Researcher: The target is the outer-membrane lipoprotein carrier protein of Aliivibrio fischeri: SPQSELTERLNQNAGFEAGFTQKVLSPEGDVLMQGEGDVKILRPNLFRWHTQTPDENLLVTDGNTLWYYNPFVEQVTLMGLEKATTQTPFVLLTRNKASDWDNYSVSQNGDAFTVSPKADSAVKSEFIVRIQENGKVTGFSVVEQDGQRSDFDFTKFEAKKPAKNNFTFAIPDGVDIDDQR

The starting nanobody is: EVQLVESGGGLVQPGGSLRLSCAASRFIRIVYYMYWVRQAPGKGLEWVSEINLDGTYKKYPDSVKGRFTISRDNAKNTLYLQMNSLRPEDTAVYYCAALDDLLRSLGLGPLFLYRGQGTLVTVSS

Structure prediction before any mutation:
């Protein structure tokens, strides 16, 4: 099935590092915003998402706590990882547990897999993953209920296990703490 | 520190109206989605309204639909909430909030990156 094929491809690599570019598109196709940064993933539940432009920020988890750090406003937000990712298809790129798929159906067109919420799901966003047979993720897209779309393209993909110390965060002195755990 | 400033709260009788404003710092980049959220005494944050950049998409929970109207003036970097037919259960601290467009694009939960100090609305006879 398309879901089995997607799951198999995702499981080819225990982790990866990549650069990314992002475009946010209106429903009419106009580019609303562009960004770039880098990402590190170590399965099943570690990730570090570093946005460099337009505004720098860092999203990182040690598998239990998710930190979101915005140096521009000098604030860090803490969330429990499961709470933050319960209803997001993004978790499928990292965790890929069998139960994570319960709310989705998957279709396939070549290397592009469309992950759609099932009818009556609380999840409303559609997720498109582009992933090659060897497990190389080349990009993904998120389509919002209003038709706005975010396209991520990965660059310089390296299938490797990032060091675990990439998935920790030390809160800087003087930063406002918004603890939502 | 605080980059969003809410105002317009106060004491109002049931059935009354208030208009809340949220002024953004000159250093905050205009974000595509903005929100009003509220926190009643002893309760968690509750989403109250959402608006996209040009105002063509507005969303409300059933508890306020038809009574509250969100709007924004991007030239003034200001967000508004018109609250009509107020009820005692609308009593709460109201916050404007923004979510980074890139973080929202990852589909991560209701993480509101920027939130002000809030403005208190009390609906009581």
């Amino acid at each position: 099935s398309p879901q089995s094929e997607l799951t198999e491809r995702l499981n080819q690599n225990a982790g990866f590092e990549a650069g990314f570019t992002q475009k946010v598109l209106s429903p009419e196709g106009d580019v609303l915003m562009q960004g770039e940064g880098d990402v590190k993933i170590l399965r099943p539940n570690l990730f570090r998402w570093h946005t460099q432009t337009p505004d720098e920020n860092l999203l990182v988890t040690d598998g239990n706590t998710l930190w979101y750090y915005n140096p521009f406003v000098e604030q860090v937000t803490l969330m429990g990882l499961e709470k933050a990712t319960t209803q997001t298809p993004f978790v499928l790129l990292t965790r890929n547990k069998a139960s994570d798929w319960d709310n989705y159906s998957v279709s396939q067109n070549g290397d592009a897999f469309t992950v759609s919420p099932k009818a009556d799901s609380a999840v409303k966003s559609e997720f498109i993953v582009r992933i090659q047979e060897n497990g190389k993720v080349t990009g993904f897209s998120v389509v919002e209920q209003d038709g706005q779309r975010s396209d991520f393209d990965f660059t310089k993909f390296e299938a490797k296990k990032p060091a675990k110390n990439n998935f920790t965060f030390a809160i800087p002195d003087g930063v406002d703490i918004d603890d939502q755990r | 520190e605080v980059q969003l400033v809410e105002s317009g709260g106060g004491l109002v009788q049931p059935g009354g109206s208030l208009r809340l404003s949220c002024a953004a710092s000159r250093f905050i980049r205009i974000v595509y989605y903005m929100y009003w959220v509220r926190q009643a005494p002893g309760k968690g944050l509750e989403w109250v309204s959402e608006i996209n950049l040009d105002g063509t998409y507005k969303k409300y929970p059933d508890s306020v639909k038809g009574r509250f109207t969100i709007s924004r003036d991007n030239a003034k970097n200001t967000l508004y909430l018109q609250m009509n037919s107020l009820r005692p259960e609308d009593t709460a601290v109201y916050y404007c909030a923004a979510l980074d467009d890139l973080l929202r694009s990852l589909g991560l939960g209701p993480l509101f990156l920027y939130r002000g100090q809030g403005t208190l609305v009390t609906v009581s006879s």

How does it sit?

Modeller: Every structure and outcome here is computed by prediction rather than measured. Numbering is sequential, without an antibody scheme. CDR3 supplies most contacts: its L103, L106 and L108 meet a hydrophobic target surface including W49, L59, Y68 and F90, while its R104 pairs with target E144. CDR1 reaches target D55, F72 and Q148, and CDR2 rests against target D146.

Researcher: I28L+Y33H+L106R, in CDR1 and CDR3, would impair recognition. True?

Modeller: True, predicted recognition suffers, and no reliable pose emerges. Binder L106 originally nestles against target W49, F90 and F140, where a charge is probably unwelcome. But binder Y33, which hydrogen-bonds to target D146, and I28 also change, so the blame cannot be assigned.

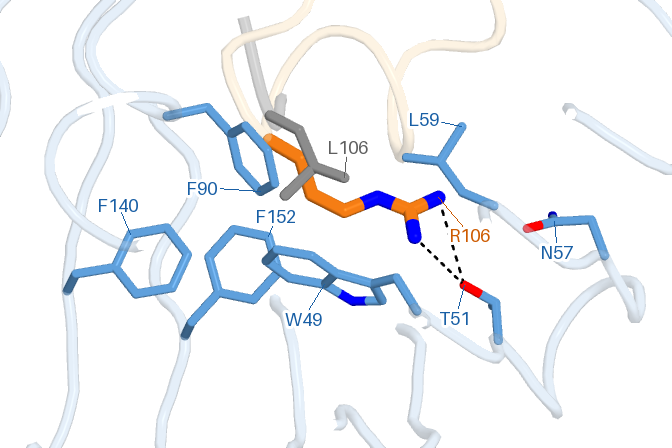
L106R, with the old side chain gray, the new one orange, and target residues including W49, F90 and F140 blue. Only one of the repeated predictions is pictured each time, with dashes for its possible hydrogen bonds; the discussion ignores those that don't recur across predictions.

Researcher: Does I28A+Y57A+Y114A, one edit per CDR, improve binding?

Modeller: No, predicted binding is far worse, with no dependable pose. Alanine removes the ring lying against target D146 and the binder Y114 side chain, which hydrogen-bonds to target N70 and touches V73. Their separate effects are unresolved.

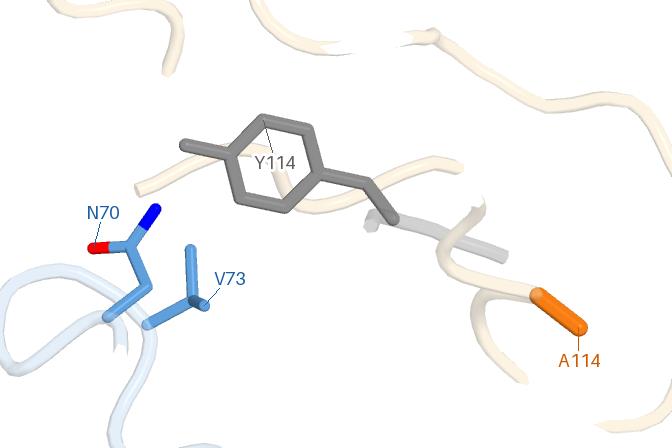
Y114A laid onto the earlier pose, beside target N70 and V73.

Researcher: True or false: L102S in CDR3 weakens the binder.

Modeller: False; modelled binding barely shifts. Leucine only grazes target Q22, T51 and F152, whereas serine hydrogen-bonds to target N57. That gain may offset CDR1 packing lost at target F72 and Q148.

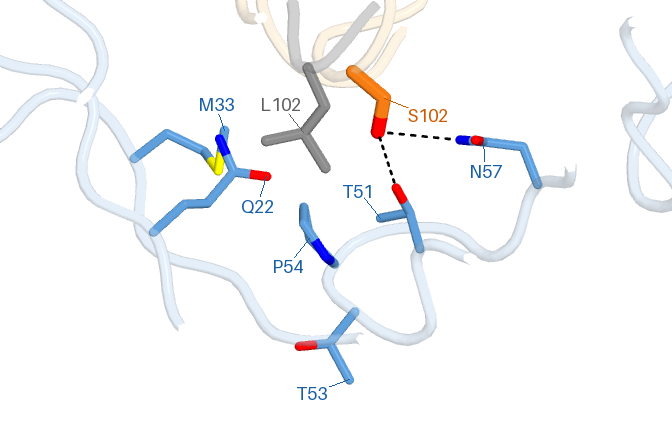
L102S near target Q22, T51 and N57.

Researcher: G107H+L108G+L113V, all in CDR3, would impair recognition. True?

Modeller: Not true; predicted recognition stays steady. Binder position 107 loses its backbone hydrogen bond to target T88, and 108 leaves target L59. Valine preserves leucine's packing against target Y68 and its backbone bond to Q75, so a smaller hydrophobe seems adequate there.

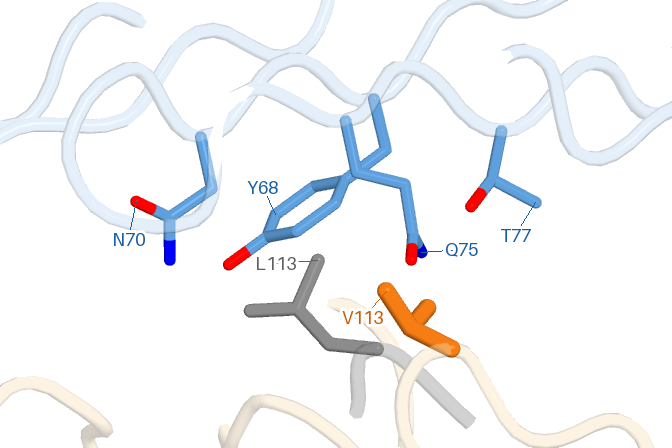
L113V beside target Y68, Q75 and T77.

Researcher: Does Y32L+D100P+L102N, in CDR1 and CDR3, improve binding?

Modeller: No, the prediction is roughly neutral. Binder position 32 trades target L32 and Q148 for V24. Proline rests on target Y68, giving up aspartate's hydrogen bond to N57, but the new asparagine supplies one, perhaps compensating.

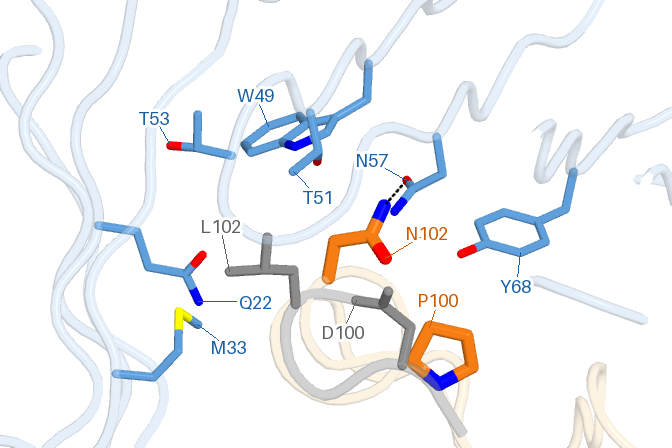
L102N and D100P near target N57 and Y68.

Researcher: True or false: S105F+F112D+Y114Q in CDR3 weakens the binder.

Modeller: True, it is predicted to be weaker, and its placement is uncertain. Binder S105 hydrogen-bonds to target Q22 and S150; phenylalanine cannot, and may crowd the site. Losing the binder's rings at 112 and 114 could also contribute.

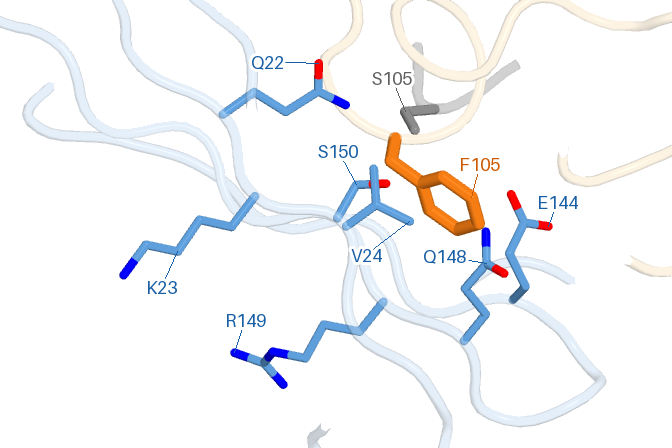
S105F laid onto the earlier pose, near target Q22, E144 and S150.

Researcher: R29G in CDR1 would impair recognition. True?

Modeller: Not true; computed recognition holds. The salt bridge to target D55 disappears, as does binder F27's contact with target F72, suggesting that neither contributes much.

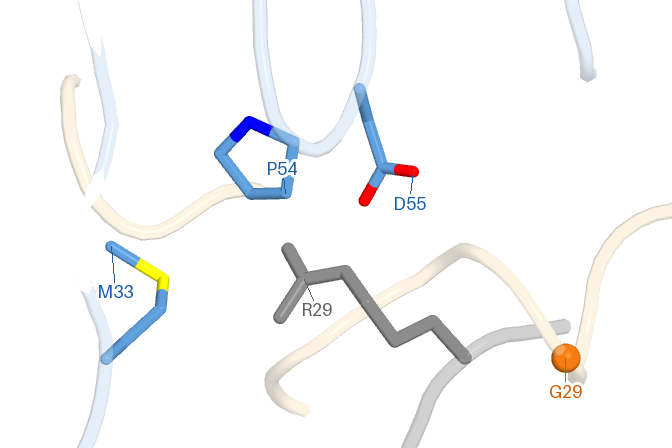
R29G near target P54 and D55.

Researcher: Does G109P in CDR3 improve binding?

Modeller: No, it is expected to be about neutral. Glycine has no lasting partner, while proline's ring meets target A84. Binder F27 meanwhile loses target F72.

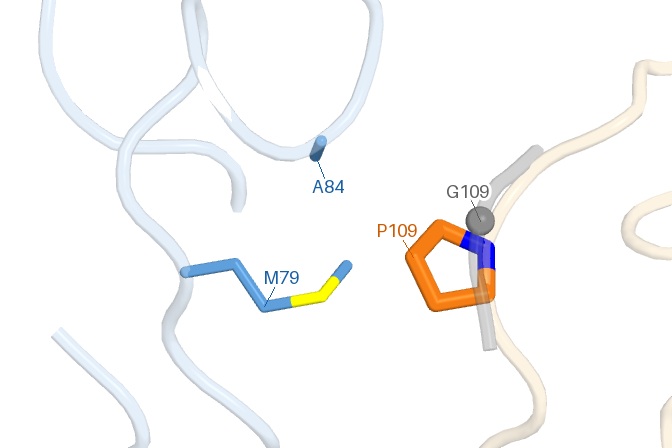
G109P beside target M79 and A84.

Researcher: True or false: Y32W in CDR1 weakens the binder.

Modeller: False; predicted binding hardly moves. Tryptophan, another aromatic hydrogen-bond donor, keeps tyrosine's contacts with target L32 and Q148 and adds S26. Binder F27 and Y33 lose packing, possibly cancelling the gain.

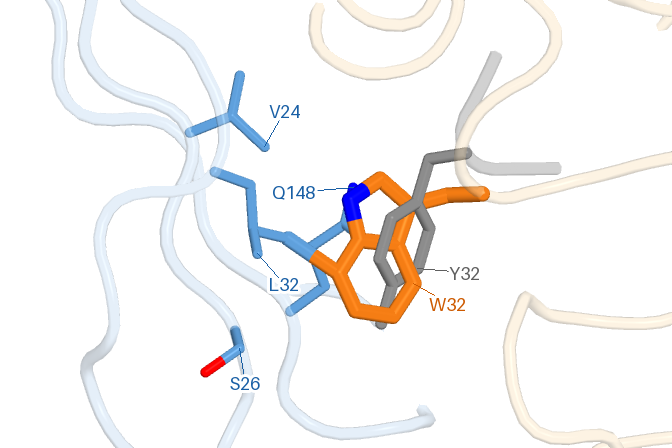
Y32W among target S26, L32 and Q148.

Researcher: Y57T in CDR2 would impair recognition. True?

Modeller: Not true; predicted recognition improves greatly, and this variant replaces the start as the running best. Tyrosine lies against target D146, whereas threonine just brushes target L32. The pose shifts: binder Y32 now hydrogen-bonds to the backbone of target L32 and meets M33, while binder Y33 releases target D146. The bulky ring may have been obstructing a better fit.

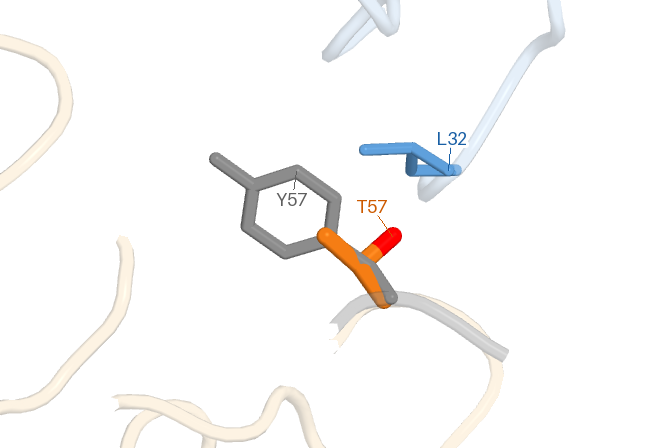
Y57T near target L32, with the old binder laid onto the new pose.

Researcher: Does adding T56M in CDR2 improve binding?

Modeller: No, modelled binding worsens. Threonine skims target L32, and methionine finds no stable partner. Binder Y32 also loses its bond to the target backbone, which may outweigh new contacts made by binder Y114.

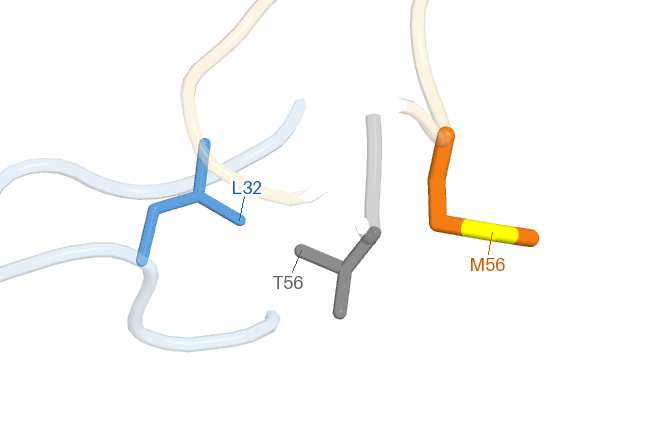
T56M near target L32.

Researcher: True or false: D101Y+L106F+L111Y in CDR3 weakens the binder.

Modeller: True, it is predicted to weaken. Both tyrosines add packing, Y101 around target V24 and P54, Y111 around target M79 and A84. Phenylalanine keeps target W49 and F90 but loses F140 and the backbone bond to T88, and the pose shifts. Its ring may fit less well than leucine.

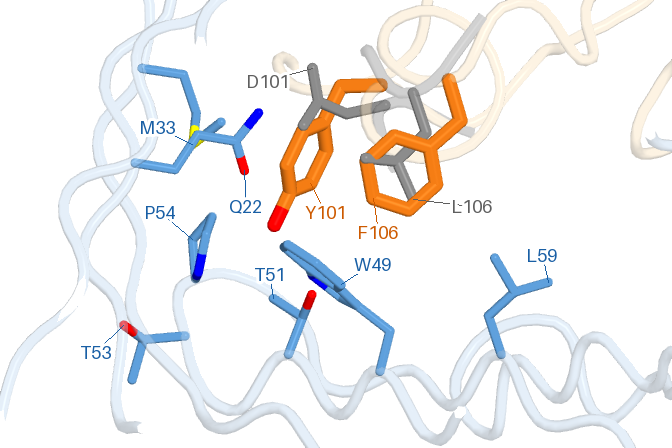
L106F and D101Y near target M33, W49, P54 and L59.

Researcher: D101Y alone would impair recognition. True?

Modeller: Not true; predicted recognition is about level. Aspartate's hydrogen bond to target Q22 gives way to broader packing across Q22, V24, M33 and P54. The preceding loss therefore probably involves L106F, L111Y or the combination.

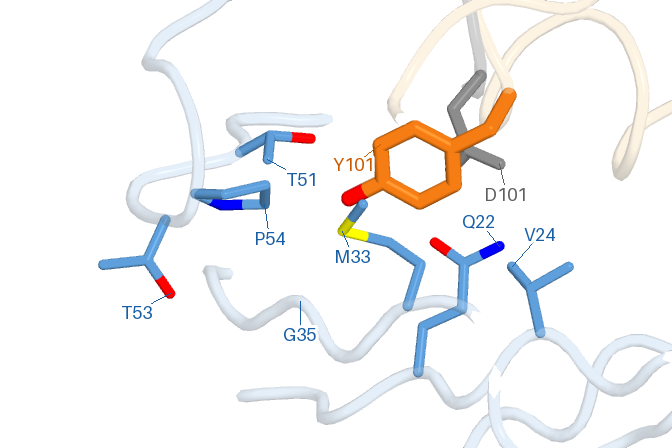
D101Y among target Q22, V24, M33 and P54.

Researcher: Does Y32L+N52W+K59H, in CDR1 and CDR2, improve binding?

Modeller: No, computed binding is much worse. Leucine loses tyrosine's bond to the backbone of target L32, and histidine replaces lysine's salt bridge to target D146 with a hydrogen bond. Tryptophan gains packing against target D146 and Q148, but this acidic patch may prefer a positive charge. No single edit is isolated.

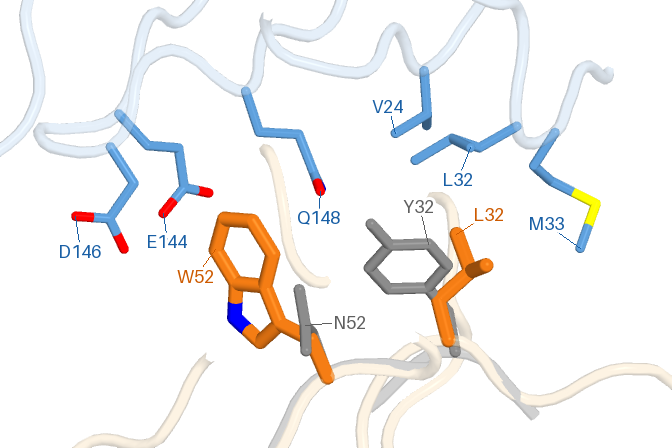
Y32L and N52W near target L32, D146 and Q148, with the old binder laid onto the new pose.

Researcher: True or false: L103I+L111Y+Y114N in CDR3 weakens the binder.

Modeller: True, expected binding falls. Isoleucine retains target L59 and Y68, and tyrosine gains M79 and A84, but asparagine loosens the contact with target Q75 and the pose moves. L111Y recurs in a losing variant, though again with other edits.

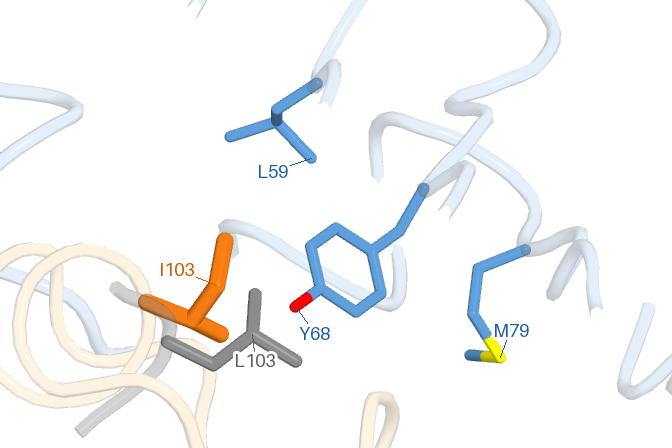
L103I beside target L59, Y68 and M79.

Researcher: D100H+D101Y+L111F in CDR3 would impair recognition. True?

Modeller: Not true; predicted recognition improves, making this the running best. Histidine stays against target Y68 and swaps hydrogen bonds with Y68 and N70 for one with D55. Tyrosine covers target V24, M33 and P54, and phenylalanine reaches target M79 where leucine had no steady contact. Shedding negative charge near target D55 while adding packing may help, but the credit belongs to the set.

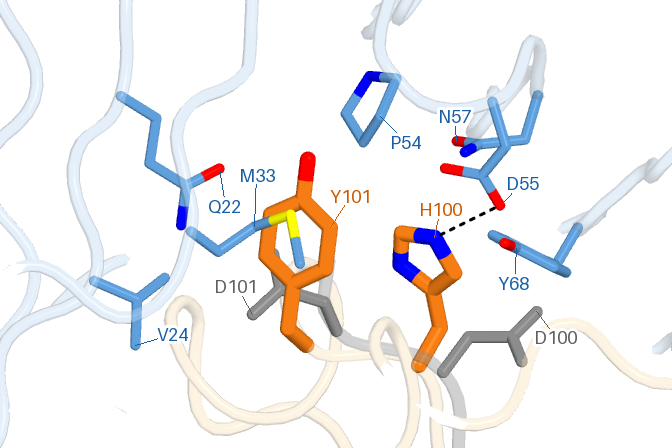
D101Y and D100H near target M33, P54, D55 and Y68.

Researcher: Does L103E in CDR3 improve binding?

Modeller: No, predicted binding drops sharply. Glutamate hydrogen-bonds to target N57 and Y68 but loses leucine's contact with target L59. Those bonds probably cannot repay the cost of placing a charge against a hydrophobic surface.

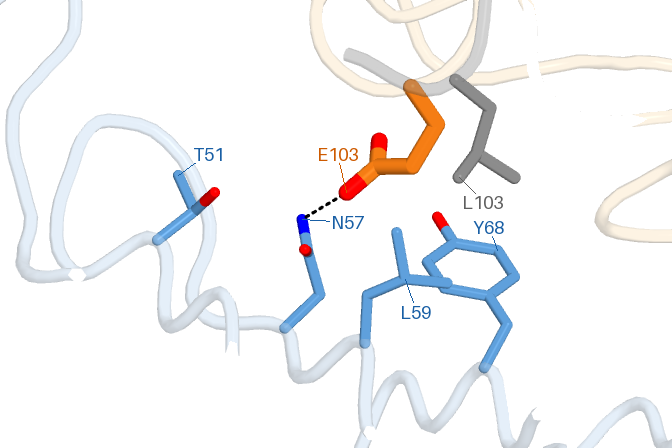
L103E among target N57, L59 and Y68.

Researcher: True or false: R29F in CDR1 weakens the binder.

Modeller: False, it is predicted to bind more strongly and becomes the running best. Neither side chain holds a target contact in this pose. Binder Y33 gains a hydrogen bond to target Q148 and binder I30 leaves target M33, which does not clearly explain the gain.

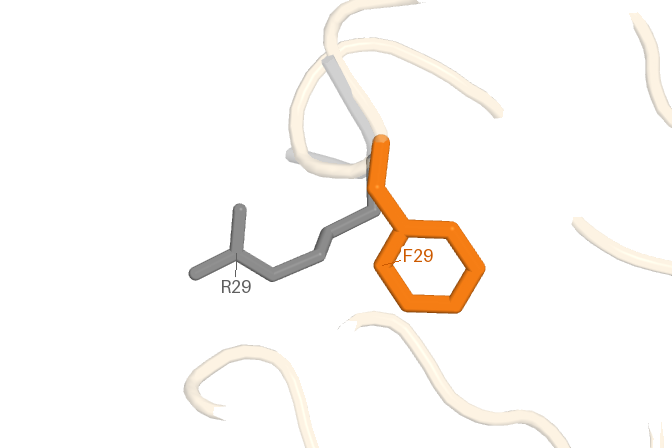
R29F, with no target residue close enough to draw.

Researcher: Which design is best overall?

Modeller: The one carrying R29F+Y57T+D100H+D101Y+L111F, with a confidently modelled interface and far better predicted binding than the start: EVQLVESGGGLVQPGGSLRLSCAASRFIFIVYYMYWVRQAPGKGLEWVSEINLDGTTKKYPDSVKGRFTISRDNAKNTLYLQMNSLRPEDTAVYYCAALHYLLRSLGLGPFFLYRGQGTLVTVSS

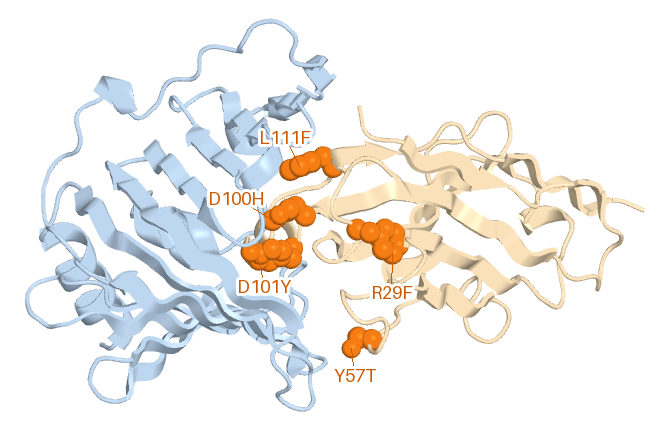
The final complex, with the target pale blue, the binder pale orange and side chains differing from the start as orange spheres.

Researcher: What does this target want from a binder?

Modeller: The predictions favor a hydrophobic CDR3 core, with binder L103 against target L59 and Y68, and binder L106 against target F90, F140 and F152. Binder H100, Y101 and F111 together extend it toward target D55, M33 and M79. Around that core, the best design keeps small, polar S105 for target Q22 and S150, and positive R104 and K59 for the target's acidic E144 and D146 patch.

In the binder, the predictions also favor threonine over tyrosine at 57 and, for unclear reasons, phenylalanine at 29. They argue against glutamate at 103 and methionine at 56, and more tentatively, from combined edits, against charge or extra bulk at 106, a large ring at 105, and losing K59 or Y114.